The binder covers a largely helical surface of an Hpt domain-containing protein from a Rhodospirillaceae bacterium, where a nonpolar patch is bordered by polar and acidic side chains.

Target sequence: MAGFKGTGETIVPRIDRSVVESLIGMLGSDSVHAFIAEFLELAGSQRGLLEAAYQSGDNETLYRESHNLVSTAGNLGVKRTSRLADAVQVAVRLEDTEAIGPAVKALLTELDAMVDELPALIDEAVAA

The starting design, a 63-residue minibinder: PLSREEIFFALRRFVFRIARRGGGAEAVKPFLYRLKEIARDEGNDEAEEFVEELIEELEEMEQ

Here is the predicted structure of the unmutated complex.
């Protein structure tokens, strides 16, 4: 399955185009690029904290950082990252120990891809 | 599409999440001054006012 999940789990798009286009319309492209750059710097720091917390079993930090990322990513329309962060915080809150590992790994994988691809996705939304 | 109020609410939450996580209002002020300058240069009065209100709100938190 080349990057897609089965029928019961539709692939969430990396960005919510409606949110991003609304931001661009209200603030202009330069301001949106500034917000995205600030988010990417934050997400890089959070990636490190999430990985270390998972490796050490620090569920408090896993919950805190994933909870924050749901909000910061969600508020800027970085949708897939927000949804994967939500899966982590839910798994931790429910003490679903079998779900924590896969959820963290999926989030870290998406964070790596998102950092590489998000600037181009924003540029596409600006040009549209 | 999101309303003006929904957009500003989301951006306010984003800014405050960074400030609280990263060492208070001083951590985000340089970013906010850049945003204010961008808004001014583009003649976007609404965005400029929004950023000004955010800066004021953060300064009240420090007091």
């Amino acid at each position: 399955m080349a990057g897609f999940k089965g029928t019961g789990e539709t692939i969430v798009p990396r960005i919510d185009r409606s949110v991003v286009e609304s931001l661009i319309g209200m603030l202009g492209s330069d301001s949106v690029h500034a917000f995205i750059a600030e988010f990417l710097e934050l997400a890089g720091s959070q990636r490190g904290l999430l990985e270390a917390a998972y490796q050490s079993g620090d569920n408090e930090t896993l919950y805190r950082e994933s909870h924050n990322l749901v909000s910061t990513a969600g508020n800027l329309g970085v949708k897939r990252t927000s949804r994967l962060a939500d899966a982590v915080q839910v798994a931790v809150r429910l003490e679903d120990t079998e779900a924590i590992g896969p959820a963290v790994k999926a989030l870290l994988t998406e964070l790596d891809a998102m950092v590489d691809e998000l600037p181009a996705l924003i540029d596409e939304a600006v040009a549209a | 599409p999101l309303s003006r109020e929904e957009i500003f609410f989301a951006l306010r939450r984003f800014v405050f999440r960074i400030a609280r996580r990263g060492g208070g209002a001083e951590a985000v002020k340089p970013f906010l001054y850049r945003l204010k300058e961008i808004a001014r240069d583009e003649g976007n009065d609404e965005a400029e006012e929004f950023v000004e209100e955010l800066i004021e709100e953060l300064e009240e938190m420090e007091q």

The binder's first helix lays Ile7, Leu11 and Phe14 across target Met26, Leu23, Leu27, Phe35, Phe39 and Leu76. Its second helix brings Phe31, Leu35 and Ile38 against the target stretch from Asp30 to Glu38. All structures here are computer models, and every effect on binding is a prediction drawn from them rather than a measurement. Each step is compared with the parent, the best design up to that point.

## Step 1: I18L and R21Y

I18L with R21Y is predicted to be advantageous. Binder Ile18 only grazes target Glu38 and Leu42, whereas leucine, branching farther from the backbone, settles against both. Nearby on the first helix, Tyr21 rests on target Asn68, giving up the arginine's salt bridge to Glu65 and its contacts with Leu42 and Gln46. Binder Val15 also reaches target Phe35. Closer nonpolar packing may outweigh the lost charge pair, though neither change is tested alone. Both are carried forward.

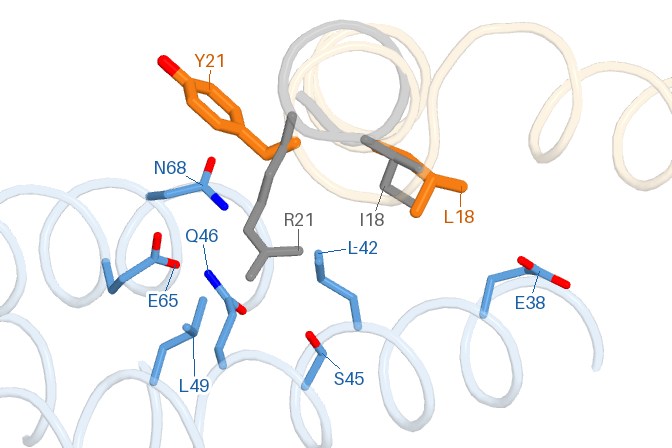
R21Y and I18L near target Glu38, Leu42, Glu65 and Asn68, with old side chains gray, new ones orange and target residues blue. Throughout, dashed lines are the polar contacts of just the one model drawn; a bond that most other predictions lack is treated as absent in the text.

## Step 2: L11I and F14I

L11I with F14I gives a large predicted loss, and no reliable model of the complex emerges. In the parent, binder Leu11 lies against target Leu23, Leu27 and Phe35, while Phe14 spans Phe35, Phe39, Thr72 and Leu76. Isoleucine is still nonpolar, but it branches close to the backbone and lacks the ring's reach, so the pair probably fills this patch poorly. The parent stays.

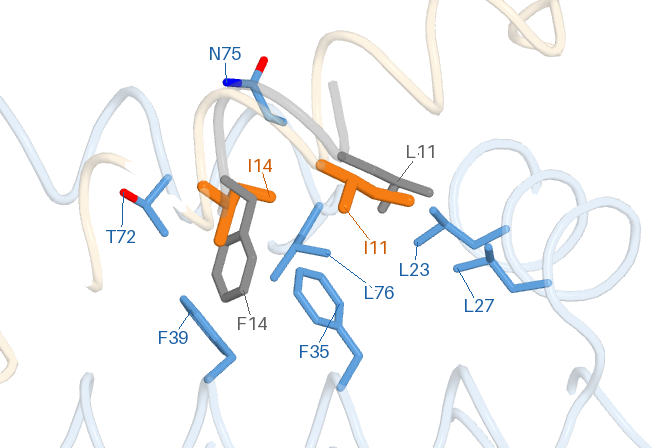
F14I and L11I beside target Leu23, Leu27, Phe35, Phe39 and Leu76.

## Step 3: R4P, A27K and F31L

Together, R4P, A27K and F31L are predicted to be severely damaging, and the binder's placement becomes uncertain. In the parent, binder Arg4 touches target Met26, Ala27 has no lasting partner, and Phe31 covers target Ala34, Phe35 and Glu38. Proline could disturb the start of the first helix, and leucine offers less surface than phenylalanine, but the cause cannot be assigned. None is kept.

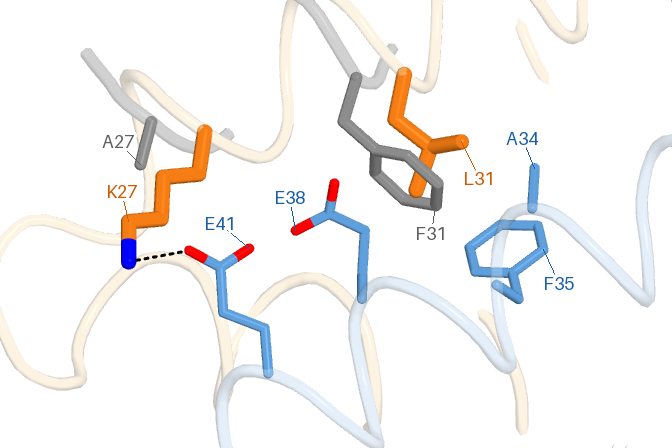
F31L and A27K with target Ala34, Phe35, Glu38 and Glu41.

## Step 4: I7L and F31Y

The combination of I7L and F31Y underperforms badly in silico, again without a trustworthy bound arrangement. The parent's Ile7 sits against target Ser22 and Met26, and leucine would redistribute that bulk. Tyrosine adds a hydroxyl to a binder ring that lies partly on nonpolar surface, where it may be hard to accommodate. Either could be responsible, and both are dropped.

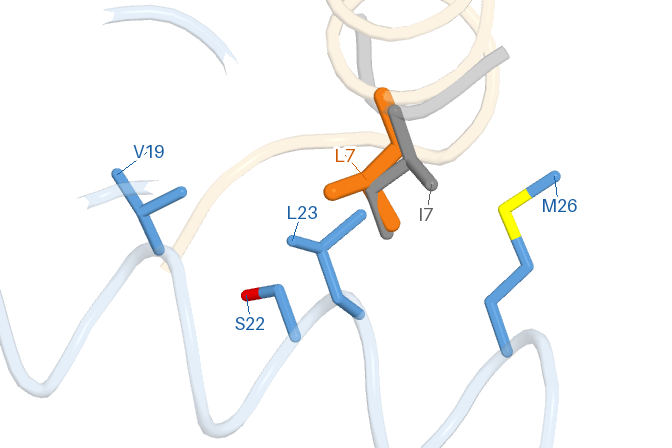
I7L among target Val19, Ser22, Leu23 and Met26.

## Step 5: I7V, L35I and I38N

I7V, L35I and I38N bring a predicted gain. Although smaller, binder Val7 keeps target Ser22 and Met26 and adds Leu23. Binder Ile35 meets target Ser31 and Phe35 just as leucine does. Farther along the second helix, Asn38 replaces an isoleucine lying against target Asp30 and hydrogen-bonds to Ser31. A small amide plausibly suits this polar rim better than a hydrocarbon, but the gain belongs to the set, which becomes the new parent.

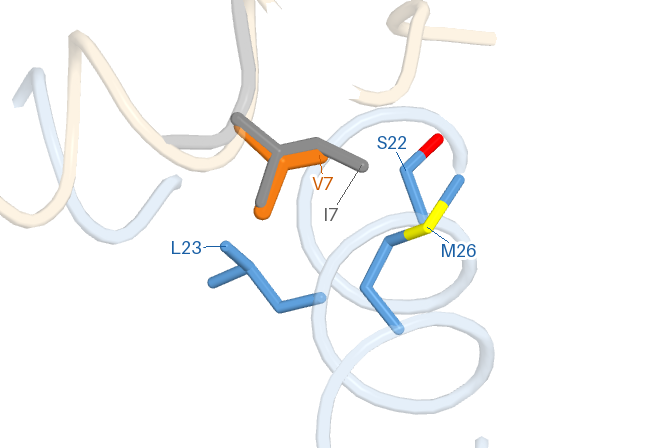
I7V against target Ser22, Leu23 and Met26.

## Step 6: Y21R, I35L and N38V

A large predicted loss follows from Y21R, I35L and N38V. Binder Arg21 keeps target Asn68, recovers Leu42, Gln46 and the Glu65 salt bridge, and hydrogen-bonds to Ser45. Binder Leu35 has the same partners as before. Val38 touches target Asp30 and Ser31 but cannot make the asparagine's hydrogen bond. That missing bond may matter, though the added contacts, including a salt bridge from binder Arg34 to target Glu38, leave the size of the loss unexplained. The parent stands.

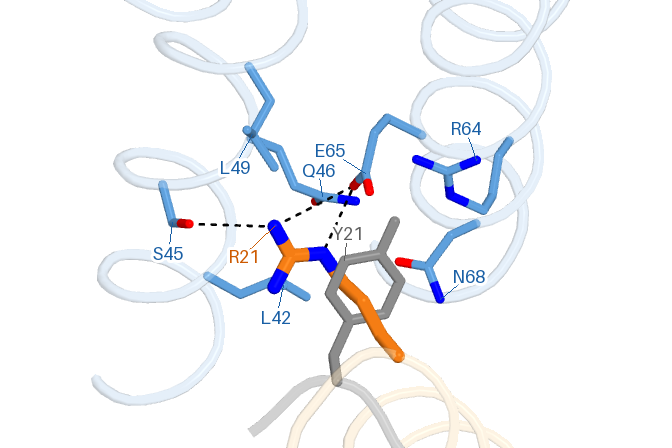
Y21R with target Leu42, Ser45, Gln46, Glu65 and Asn68.

## Step 7: F31M and N38H

Pairing F31M with N38H is predicted to be strongly damaging. Binder Met31 still reaches target Ala34, Phe35 and Glu38, although a flexible chain may cover them less snugly than a ring. His38 loses the hydrogen bond to target Ser31 and only brushes Asp30, suggesting that polarity alone is not enough there. Neither is retained.

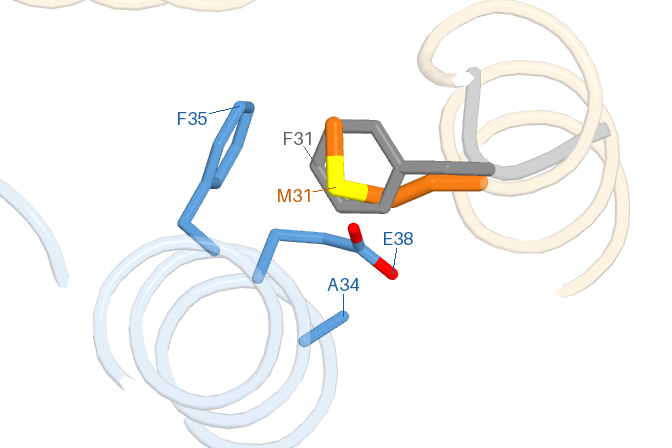
F31M over target Ala34, Phe35 and Glu38.

## Step 8: R13Q, R17A and F31I

With R13Q, R17A and F31I, the design falls far below the parent in silico. Binder Gln13, like the arginine, is marginal to the interface. Ala17 is too short to keep Arg17's hydrogen bond to target Ser71 or its close contact with Thr72. Ile31 holds target Glu38 but leaves Ala34 and Phe35, and binder Asn38 loses its bond to Ser31. Both helices lose contact, which probably explains the result, and the set is discarded.

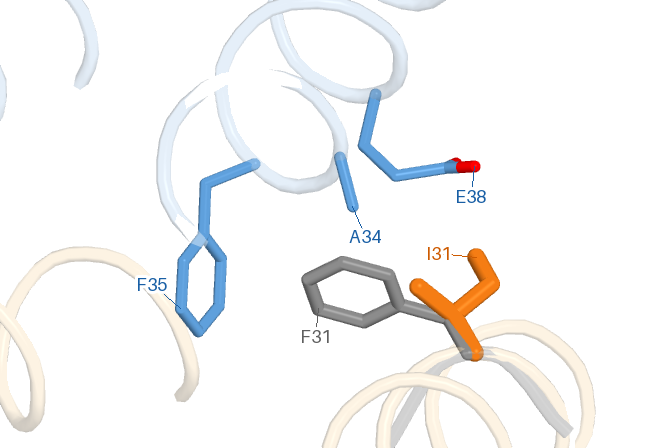
F31I beside target Ala34, Phe35 and Glu38.

## Step 9: A10R and R13D

A10R with R13D outperforms the parent in silico. Binder Ala10 touches only target Asn75; arginine keeps that contact, extends to Val19 and hydrogen-bonds to the backbone of Gly74. One turn along, Asp13 lies against target Asn75 and hydrogen-bonds to it, where Arg13 scarcely reached. Binder Arg17 gives up its bond to target Ser71. The new pair seems to match the polar groups at this edge, with arginine able to donate hydrogen bonds and aspartate to accept them. Both join the parent.

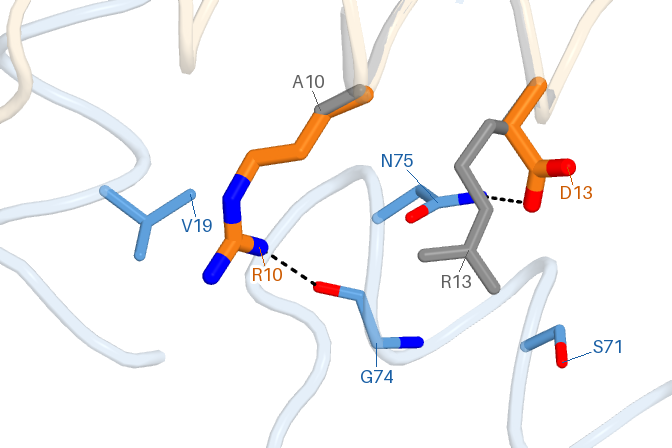
A10R and R13D near target Val19, Ser71, Gly74 and Asn75.

## Step 10: L11I, F14L and L18I

L11I, F14L and L18I are predicted to be damaging. Binder Ile11 keeps the leucine's partners, but Leu14 no longer reaches target Glu38 or Phe39, and Ile18 lets go of Leu42. Binder Val15 also leaves target Phe35, and the Asn38 hydrogen bond disappears. Despite small additions elsewhere, the center of the interface looks less well filled, consistent with step 2. The parent is unchanged.

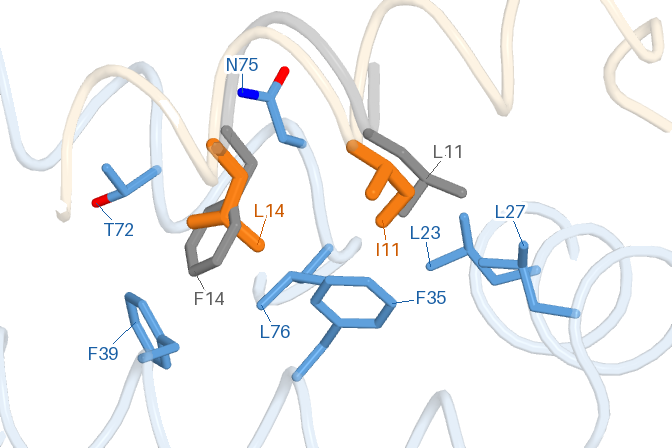
F14L and L11I with target Leu23, Leu27, Phe35, Phe39 and Leu76.

## Step 11: P1H and G22P

P1H with G22P yields a predicted loss. At the binder's N-terminus, where proline makes only glancing contact, His1 hydrogen-bonds to target Ser18 and Glu21 and leans on Ser22. Pro22 loses the glycine's faint contact with target Leu42, and binder Leu18 also comes off that residue. Proline may strain the loop after the first helix, but with new hydrogen bonds also forming from binder Arg17 and Tyr21, the contacts give no clear explanation. Neither change is kept.

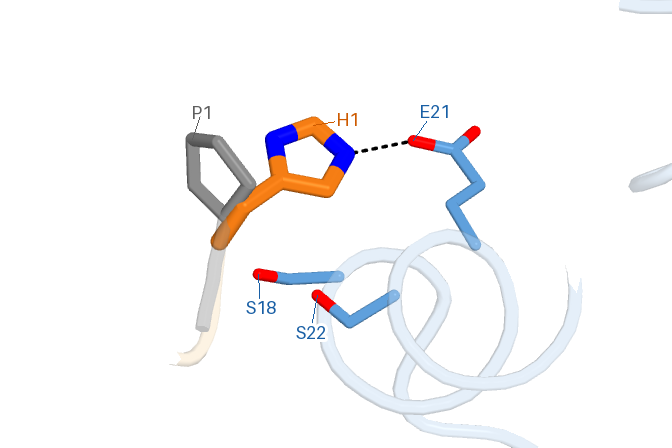
P1H next to target Ser18, Glu21 and Ser22.

## Step 12: L11M, Y21R and F31L

L11M, Y21R and F31L are predicted to be tolerated, leaving the design about level with the parent. Binder Met11 keeps target Leu23, Leu27 and Phe35 and adds Leu76. Arg21 trades target Asn68 for Leu42, Gln46 and the Glu65 salt bridge, while Leu31 preserves the phenylalanine's partners. Gains and losses may cancel, but evidently neither F31L nor Y21R is always harmful, which tempers any blame they take for steps 3 and 6. The parent remains.

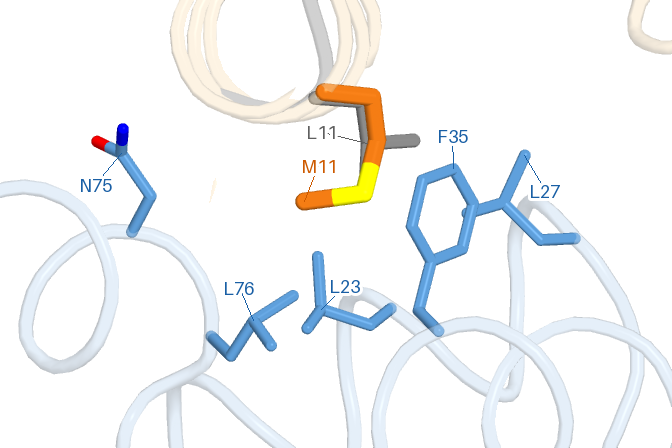
L11M among target Leu23, Leu27, Phe35 and Leu76.

## Step 13: L18Y and V28A

The L18Y and V28A variant underperforms in silico. Binder Tyr18 keeps target Glu38 and Leu42 and adds hydrogen bonds to Glu38 and Glu41. Binder position 28 has no steady target partner with either side chain. The contacts do not account for the loss; exposed hydrogen bonds may be worth little, or alanine may weaken the binder's own packing. Both are set aside.

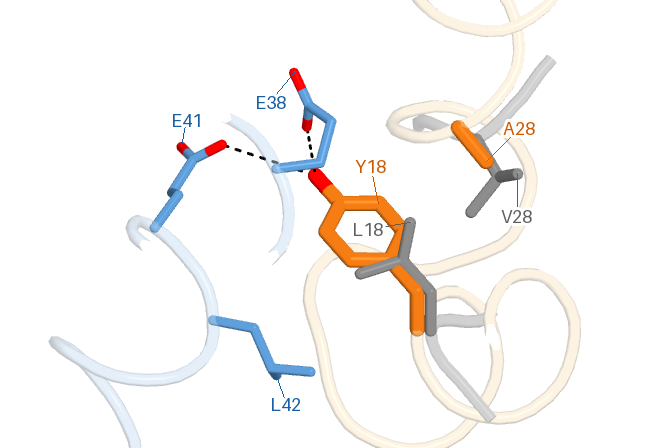
L18Y and V28A with target Glu38, Glu41 and Leu42.

## Step 14: R17Y and F31Y

R17Y with F31Y produces a large predicted loss. Binder Tyr17 rests on target Ser71 and Thr72 much as arginine does. Tyr31, however, leaves target Ala34 and Phe35, keeping only Glu38. Binder Asn38 and Asn44 lose their hydrogen bonds to target Ser31 and the Met26 backbone, while new contacts appear from binder Leu32, Ile35 and Ala47. This suggests that the second helix shifts, perhaps to accommodate the hydroxyl. The parent is retained.

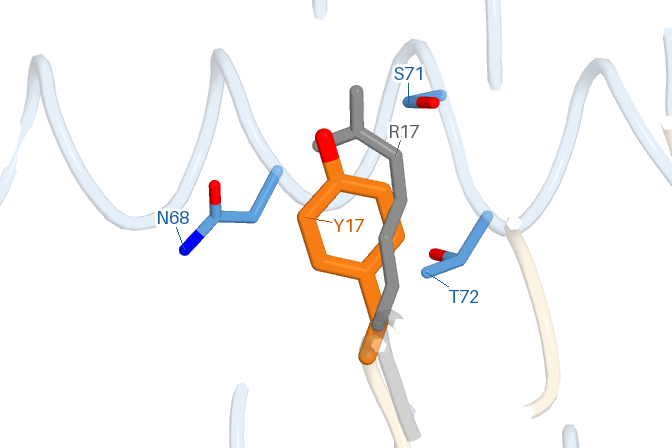
R17Y beside target Asn68, Ser71 and Thr72.

## Step 15: V7N and F31Y

V7N with F31Y is predicted to be very damaging. Binder Asn7 keeps target Met26 but loses Ser22 and Leu23, as might be expected of an amide at a largely nonpolar site. Tyr31 hydrogen-bonds to target Glu38 yet again abandons Ala34 and Phe35. Binder Arg4 leaves target Met26, and Asn38 loses its bond. F31Y is never tested alone, but every design carrying it fares far worse. Neither change goes forward.

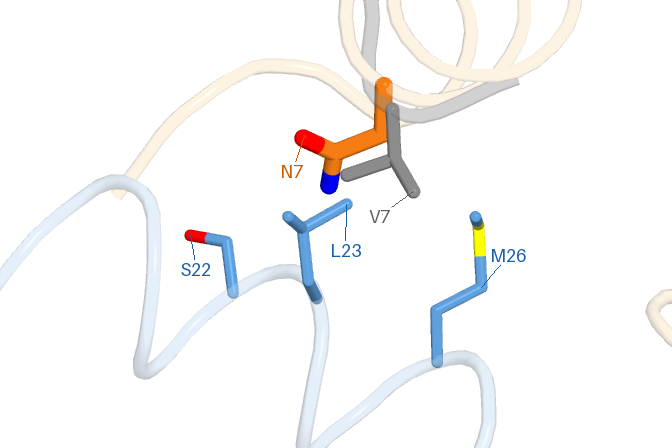
V7N near target Ser22, Leu23 and Met26.

## Step 16: P1L and F8L

P1L and F8L together are predicted to be tolerated, with no clear change either way. Binder Leu1 touches target Glu21, and Leu8 meets Met26, which Phe8 does not steadily contact in this parent. These peripheral additions appear to contribute little, and the parent stays.

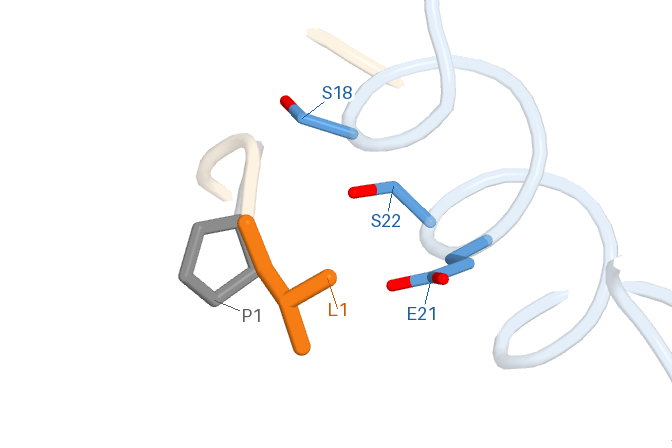
P1L alongside target Ser18, Glu21 and Ser22.

## The final design

The best design is the one from step 9, carrying I7V, A10R, R13D, I18L, R21Y, L35I and I38N. It far outperforms the starting design in silico, and its interface is modelled with confidence.

Final sequence: PLSREEVFFRLRDFVFRLARYGGGAEAVKPFLYRIKENARDEGNDEAEEFVEELIEELEEMEQ

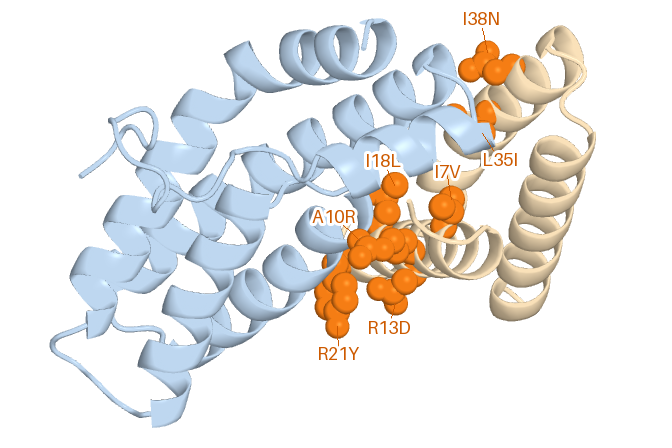
The whole final complex, with the target pale blue, the binder pale orange and side chains that differ from the start as orange spheres.

## What this target wants

The predictions favor a well-filled nonpolar center around target Phe35. On the binder, that means phenylalanine at 14 reaching Phe39 and Leu76, leucine or perhaps methionine at 11, a compact valine at 7, and leucine at 18 against Leu42. On the second helix, Ile35 and Phe31 cover target Phe35, with leucine at 31 tolerated in one combination.

Around that center, the models favor polar side chains of suitable reach: binder Arg10 and Asp13 at target Gly74 and Asn75, and binder Asn38 at target Ser31. Binder Arg17 stays against target Ser71 and Thr72, while position 21 can carry tyrosine or, in some settings, arginine.

Since the changes come in groups, the warnings are inferences. The predictions argue against shrinking binder Phe14, putting tyrosine or isoleucine at 31, making position 7 polar, replacing Asn38, or introducing proline at 4 or 22. Extra hydrogen bonds and salt bridges at the rim do not by themselves promise a predicted gain, least of all when the nonpolar center loosens.